The target is a TraR/DksA family transcriptional regulator from Gammaproteobacteria. The site is a mostly helical surface that mixes charged and hydrophobic side chains and extends onto loops near the C-terminus.

Target sequence: MPDRNAVRERLLAKRDELEERVRRIDRDLHKRDEPMSADFAEQVVEQENLDVLYSLEAEGRTELARVERALERIATDEYTVCSRCGKTIAPQRLEAIPHADTCIRCAD

Starting minibinder, 71 residues: GLPEEEVYERVVDFLDEDDEVKVAIIRFYLVGGRLTARAELAGDDADDAAVRERAERIARRLLRRFRRRFR

Predicted structure:
């Protein structure tokens, strides 16, 4: 188990990084709210870009929520416990992915 | 063309053939509406063809998932 304070600092850094990435994606979505081109081929490309940006924003918000939950869990005995099977999450996994809530065999 | 900009990254781990944990960073880039992904491995893992191929397969799977959201 890594030092609790060190893990917390890594989680805070990850939170800040994810918040900035989500902000940038959201800003790009606002740029795509400008008037749509009258050219049908350009309209298809513009819609595909919006779909990708929405998908990335959703993914970023999901990962951010996991980081915030990990910050709450780090003060408890549950931080190192797989939410699916109850086994200990390997230290190497938490070192790489401090917000992981499943062991590597239960991970999707 | 437009400069390539990293828009997202995800750390993934996986077990190799010997049940050893391997870690990769999957970096996602968006240029002109096209999303691409690259797997980054550290040290000797970058030179291991089997580990690299597995990490690249994970990158392609994630890329397909993100692209499939819907017309």

All the structures and binding effects described here come from computation, not from experiment. Each mutant is built from and compared with the best design so far, called the parent sequence, and edits are always in the binder.

Changing leucine 15 to glutamate and glycine 33 to aspartate leaves predicted affinity about the same. In the first strand, Glu15 rests against target Ile104 as leucine does. In a loop, Asp33 touches and hydrogen bonds to target Asn49, replacing glycine's backbone hydrogen bond, while binder Asp19 loses its salt bridge to target Arg105. Neither edit is kept.

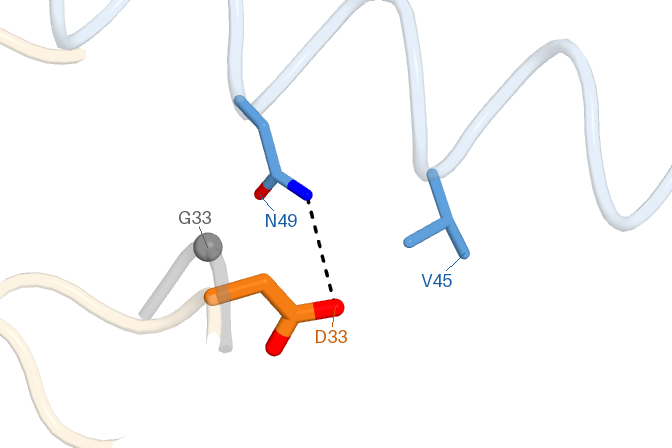
Glycine 33 to aspartate near target Val45 and Asn49, with the old residue in gray, the new in orange and target residues in blue. Dashes in these pictures mark polar contacts in a single prediction; the text follows the consensus of the predictions, so the two can differ.

With glycine 33 to glutamate alone, the calculation again has no preference. The loop trades its backbone hydrogen bond to target Asn49 for contact with target Val45, apparently an even exchange, and glycine stays.

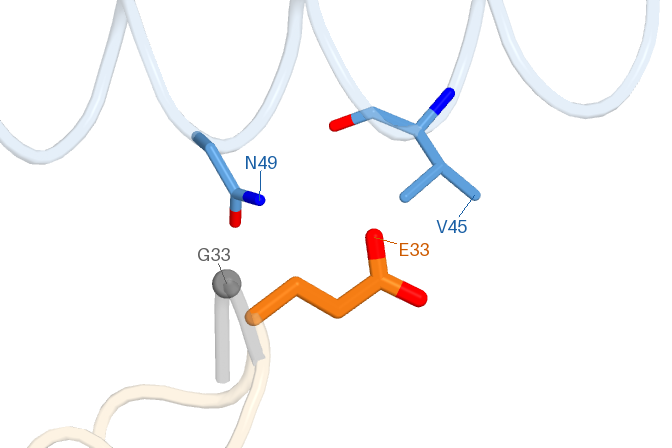
Glycine 33 to glutamate, with target Val45 and Asn49.

Tyrosine 8 to methionine is predicted to diminish binding. From the first strand, tyrosine lies against target Leu18, Glu59 and Gly60 and hydrogen bonds to Glu63 and the Glu59 backbone. Methionine only grazes the surface, probably because a flexible chain replaces neither the broad ring nor its polar tip.

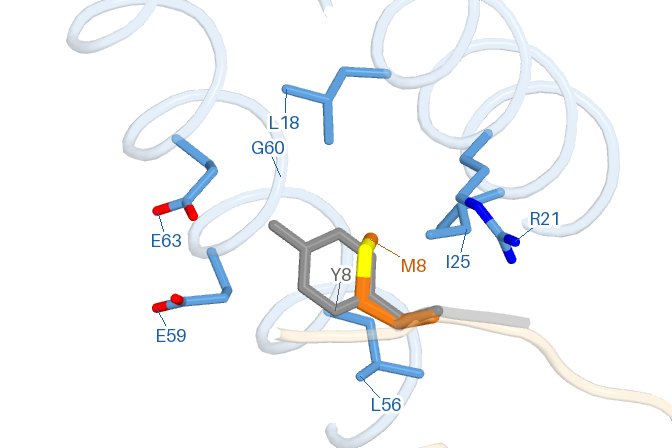
Tyrosine 8 to methionine among target Leu18, Leu56, Glu59, Gly60 and Glu63.

Aspartate 13 to glutamate is strongly disfavored by the calculation. Asp13, further along that strand, forms a salt bridge with target Arg93 and fits against Ile97 and Ile104. The mutant cannot be placed reliably, so its contacts are unknown, but with the charge unchanged, the extra length is the likely problem.

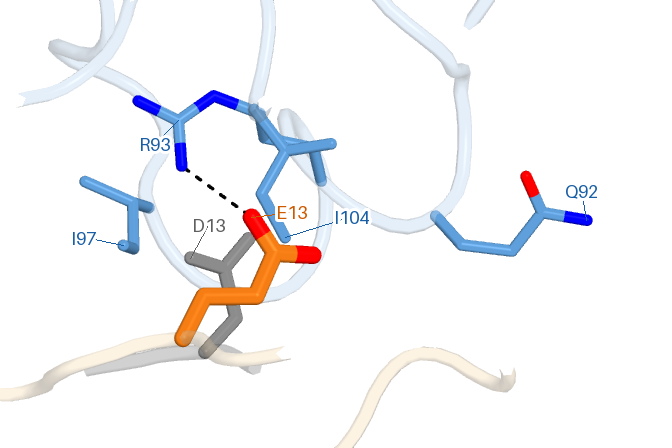
Aspartate 13 to glutamate, with target Gln92, Arg93, Ile97 and Ile104.

Pairing tyrosine 8 to histidine with valine 21 to isoleucine makes little difference to predicted binding. His8 gives up tyrosine's contacts and leans on target Leu56. In the second strand, Ile21 still meets target Ile104 and adds packing and a backbone hydrogen bond with Gln92. The smaller ring may be adequate, or Ile21 may offset a loss. The parent sequence stays.

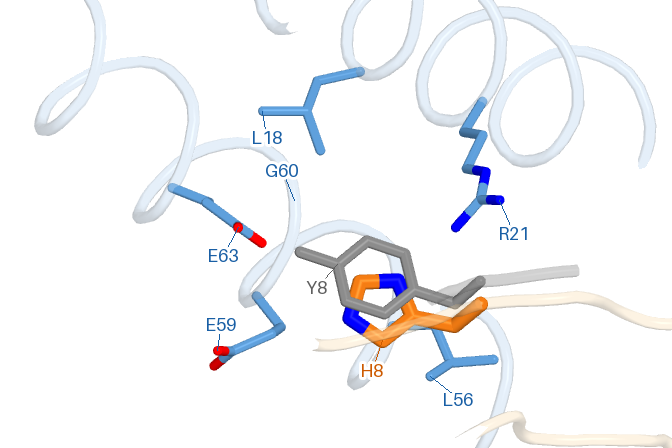
Tyrosine 8 to histidine near target Leu18, Leu56, Glu59 and Glu63.

The next mutant combines glutamate 5 to aspartate, tyrosine 8 to lysine, arginine 69 to isoleucine and phenylalanine 70 to leucine, and is far less likely to bind, by the model. No dependable pose emerges. In the parent sequence, Arg69 touches target Ser55, while Glu5 and Phe70 hardly reach the target. Losing the well-packed Tyr8 ring is a plausible cause, though it is not isolated here.

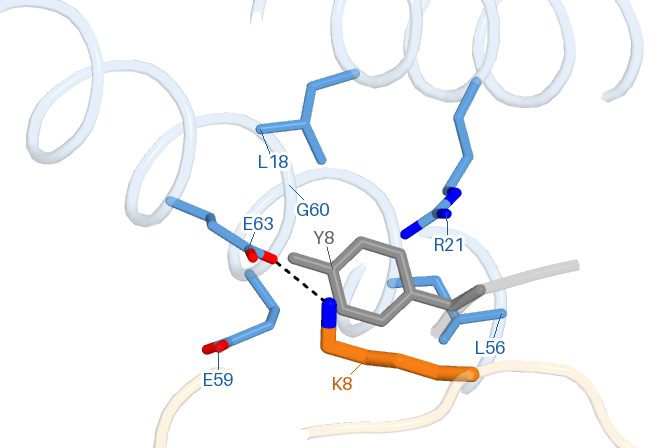
Tyrosine 8 to lysine near target Leu18, Leu56, Glu59 and Glu63.

Glutamate 6 to aspartate is predicted to boost binding. This first-strand residue keeps its salt bridge to target Arg21 and adds a backbone hydrogen bond to it, perhaps because the shorter acid lets the strand settle closer. Elsewhere, binder Arg71 gains a salt bridge to target Asp51, and binder Arg69 leaves target Ser55. This mutant becomes the parent sequence.

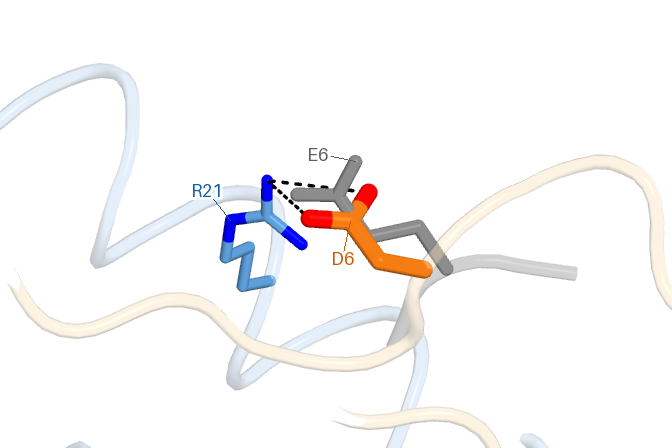
Glutamate 6 to aspartate beside target Arg21.

With leucine 30 to glutamate and leucine 35 to isoleucine, predicted affinity increases. Position 30, in the second strand, exchanges contact with target Leu53 for a salt bridge to Arg32, although the target's acidic Asp28 is close. Position 35, in the third strand, shifts from target Val52 and Leu56 to Asn49, Val52 and Leu53, adding a backbone hydrogen bond to Asn49. Binder Phe28 now covers target Leu56, and binder Val7 meets target Ile25. The pair seems to add polar bonds while keeping the hydrophobic patch covered, and both edits are carried forward.

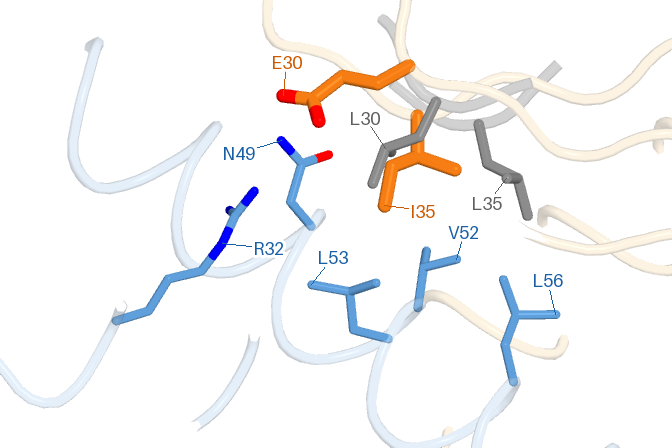
Leucine 35 to isoleucine and leucine 30 to glutamate, with target Arg32, Asn49, Val52, Leu53 and Leu56.

Together, arginine 10 to leucine, valine 11 to histidine, phenylalanine 28 to aspartate and phenylalanine 70 to tyrosine sharply decrease predicted affinity. The binder shifts on the target. Position 10 loses its salt bridge to target Glu59, position 11 leaves target Ala96 and Ile97, position 28 leaves target Leu56, and position 70 leaves target Tyr54. Polar replacements at 11 and 28 probably suit those hydrophobic partners poorly, but the blame cannot be divided.

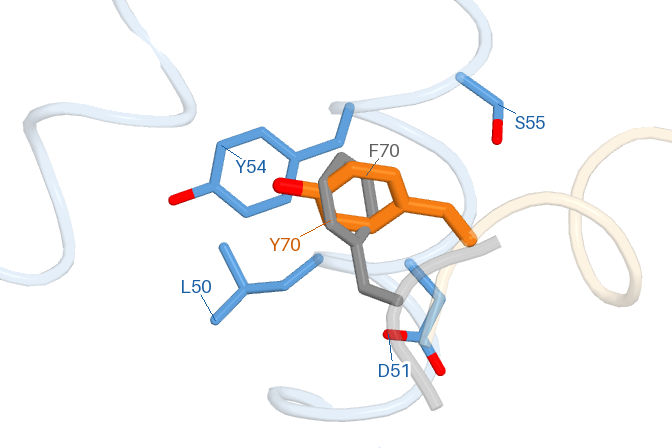
Phenylalanine 70 to tyrosine, with target Leu50, Asp51, Tyr54 and Ser55.

Phenylalanine 70 to histidine is neutral in the calculation. This residue in the C-terminal tail loses its contact with target Tyr54 and only brushes Ser55, suggesting that the aromatic contact contributes little. The parent sequence is unchanged.

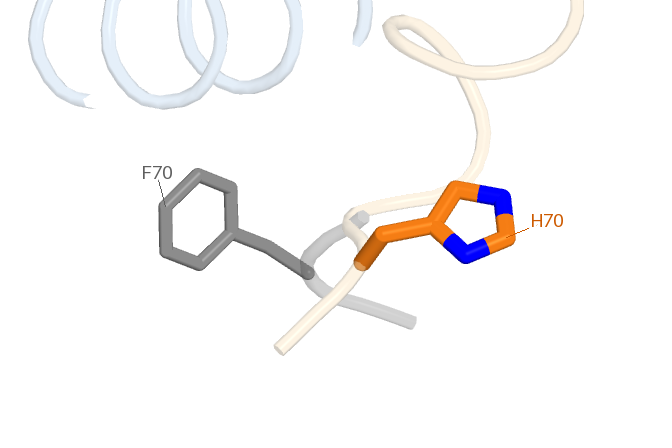
Phenylalanine 70 to histidine, with the old binder overlaid on the new pose and no target residue near enough to draw.

A mutant carrying leucine 2 to proline, glutamate 5 to arginine, glutamate 17 to aspartate and phenylalanine 70 to histidine is favored by the calculation. Where Glu5 has no lasting contact, Arg5 reaches from the first strand to form a salt bridge with target Asp28, despite the nearby positive charge of target Arg32. Pro2, Asp17 and His70 sit in loops without steady target partners. The charge reversal is the most visible explanation, though it is not tested alone. All four edits enter the parent sequence.

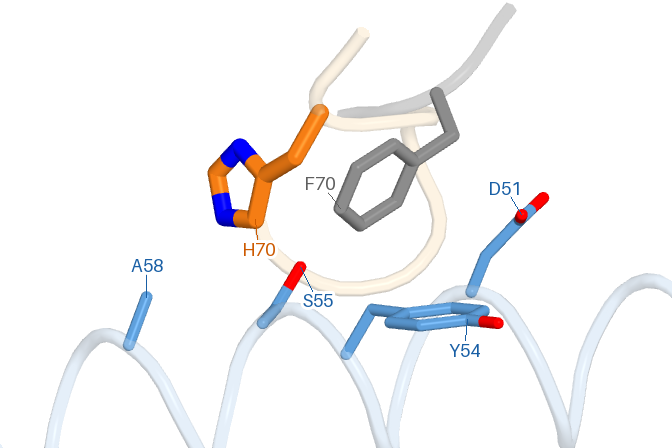
Phenylalanine 70 to histidine, with target Asp51, Tyr54, Ser55 and Ala58.

Arginine 10 to alanine leaves modelled binding about level and is not kept. Arg10 forms a salt bridge with target Glu59 but also lies near target Arg66, whereas alanine engages neither. The lost attraction and repulsion may roughly cancel.

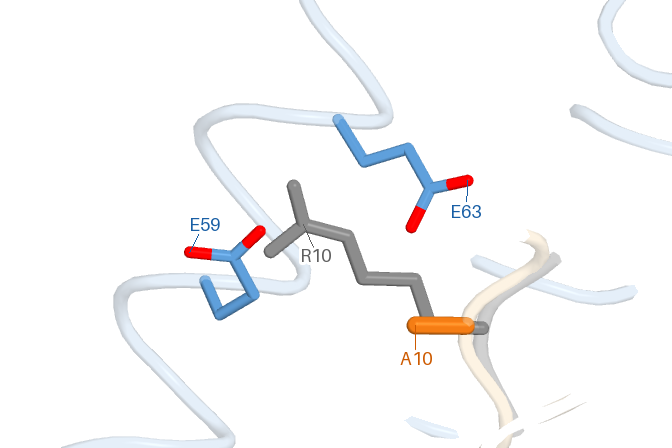
Arginine 10 to alanine, with target Glu59 and Glu63.

Phenylalanine 28 to leucine plus leucine 63 to lysine is predicted to diminish binding greatly. Leu28 still touches target Leu56, and position 63, in the binder's helix, loses only a glancing contact with target Val52. The wider changes lie in the first strand, where Val7 loses its backbone hydrogen bond to target Arg21 and Tyr8 comes away from target Leu18 and Gly60, so the effect may be indirect.

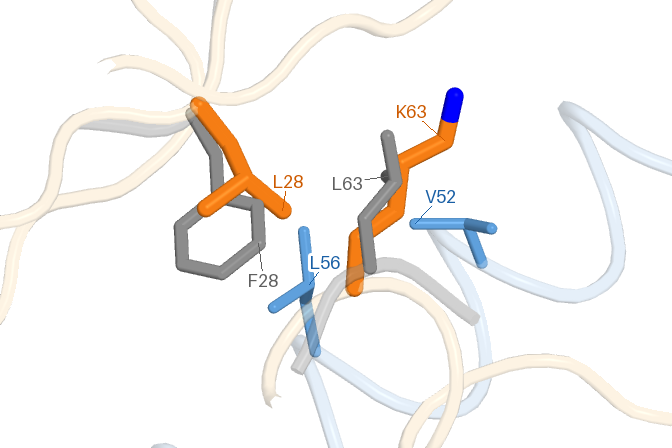
Phenylalanine 28 to leucine and leucine 63 to lysine, with target Val52 and Leu56.

After arginine 67 to tyrosine and arginine 69 to valine, predicted affinity decreases. Tyr67 preserves the helix's contacts with target Glu48 and Val52, but Val69 in the tail no longer reaches target Asp51. Binder Glu30 also loses its salt bridge to target Arg32. Removing positive charge beside an acidic stretch of the target may be part of the cost.

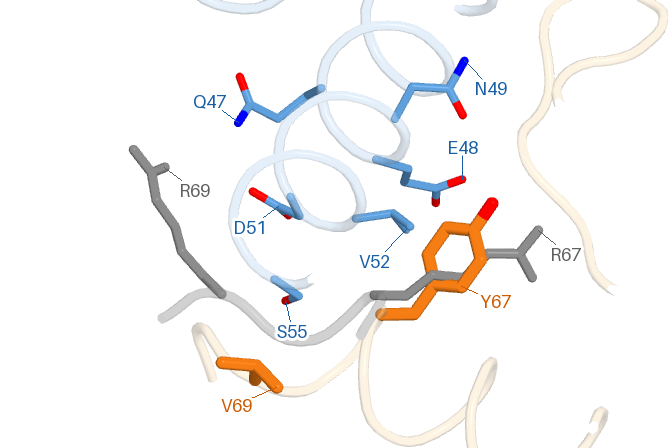
Arginine 67 to tyrosine and arginine 69 to valine near target Glu48, Asp51, Val52 and Ser55.

Combining tyrosine 8 to phenylalanine, valine 11 to leucine, phenylalanine 66 to tyrosine and arginine 67 to glutamate makes the design less likely to bind, by the model. Phe8 keeps the ring's packing but lacks the hydroxyl that bonds to target Glu63, and Leu11 only skims target Ala96 and Ile97. In the helix, Tyr66 trades target Glu59 for Val52, and Glu67 loses contact with the similarly charged target Glu48. Any of these could contribute.

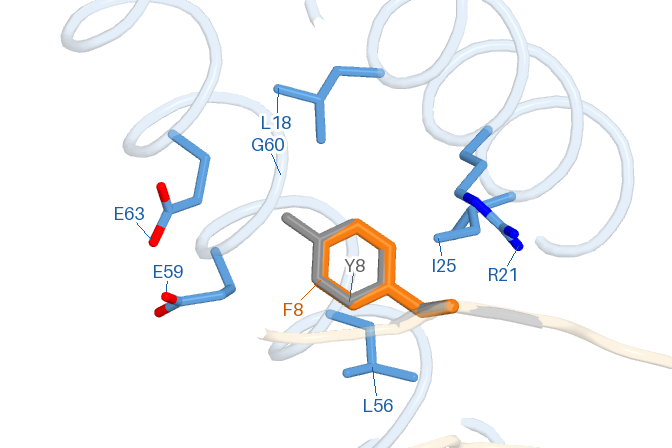
Tyrosine 8 to phenylalanine among target Leu18, Arg21, Leu56, Glu59, Gly60 and Glu63.

On its own, phenylalanine 28 to leucine is strongly disfavored by the calculation, so this edit does not need Lys63 to cause a large drop. Contact with target Leu56 survives, yet binder Asp6 loses its salt bridge to target Arg21, and binder Val7 loses its hydrogen bond to Arg21 and its contact with target Ile25. The local contact does not explain the result; the ring may help position the first strand.

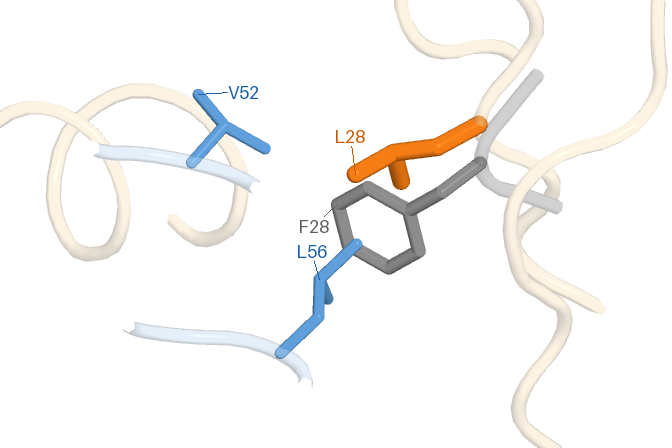
Phenylalanine 28 to leucine, with target Val52 and Leu56.

Arginine 10 to histidine has no clear effect on predicted affinity. A hydrogen bond to target Glu63 replaces the salt bridge to Glu59, and the like-charge approach to target Arg66 disappears. As with alanine, the position looks tolerant, and arginine stays.

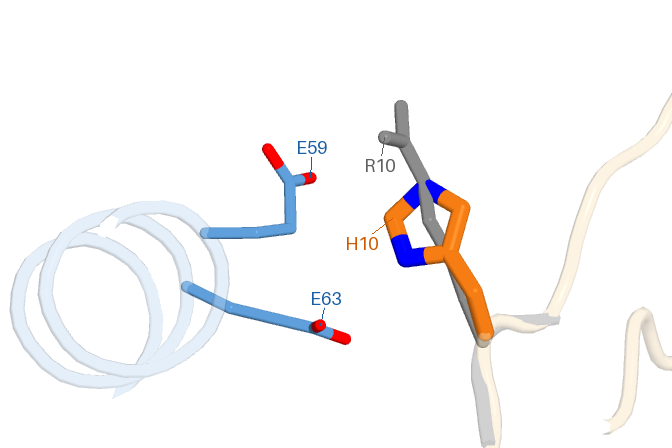
Arginine 10 to histidine, with target Glu59 and Glu63.

The best design overall carries leucine 2 to proline, glutamate 5 to arginine, glutamate 6 to aspartate, glutamate 17 to aspartate, leucine 30 to glutamate, leucine 35 to isoleucine and phenylalanine 70 to histidine. It is predicted to bind far better than the starting design, with a confidently modelled interface.

Final sequence: GPPERDVYERVVDFLDDDDEVKVAIIRFYEVGGRITARAELAGDDADDAAVRERAERIARRLLRRFRRRHR

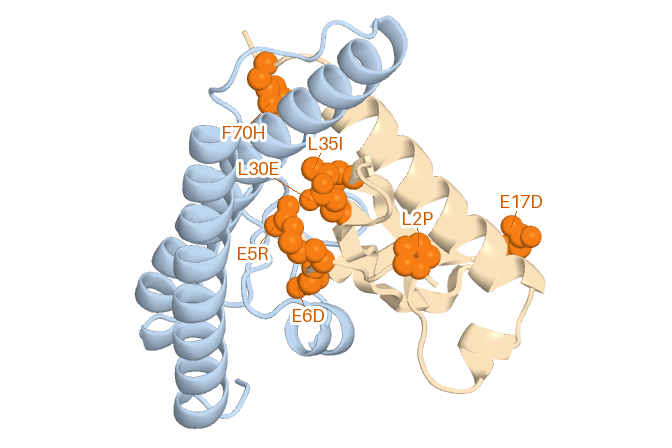
The whole final complex, with the target in pale blue, the binder in pale orange and side chains that differ from the start as orange spheres.

For this target, the predictions favor a binder whose first strand fits closely: aspartate at 6 for target Arg21, tyrosine at 8 lying between target Leu18 and Gly60 and bonding to Glu63, and aspartate at 13 for target Arg93. They also favor phenylalanine at 28 over target Leu56. With support only from combined edits, they prefer valine at 11 on target Ala96 and Ile97, isoleucine at 35 on target Val52 and Leu53, and phenylalanine at 66 on target Ser55 and Leu56. The same caution applies to the surrounding charges, with binder Arg5 facing target Asp28, binder Glu30 facing target Arg32, and binder Arg67 and Arg69 near target Glu48 and Asp51.

Binder positions 10, 33 and 70 tolerate the single substitutions tried. The edits the predictions most clearly advise against are methionine at 8, glutamate at 13 and leucine at 28, even though the latter two look conservative on paper.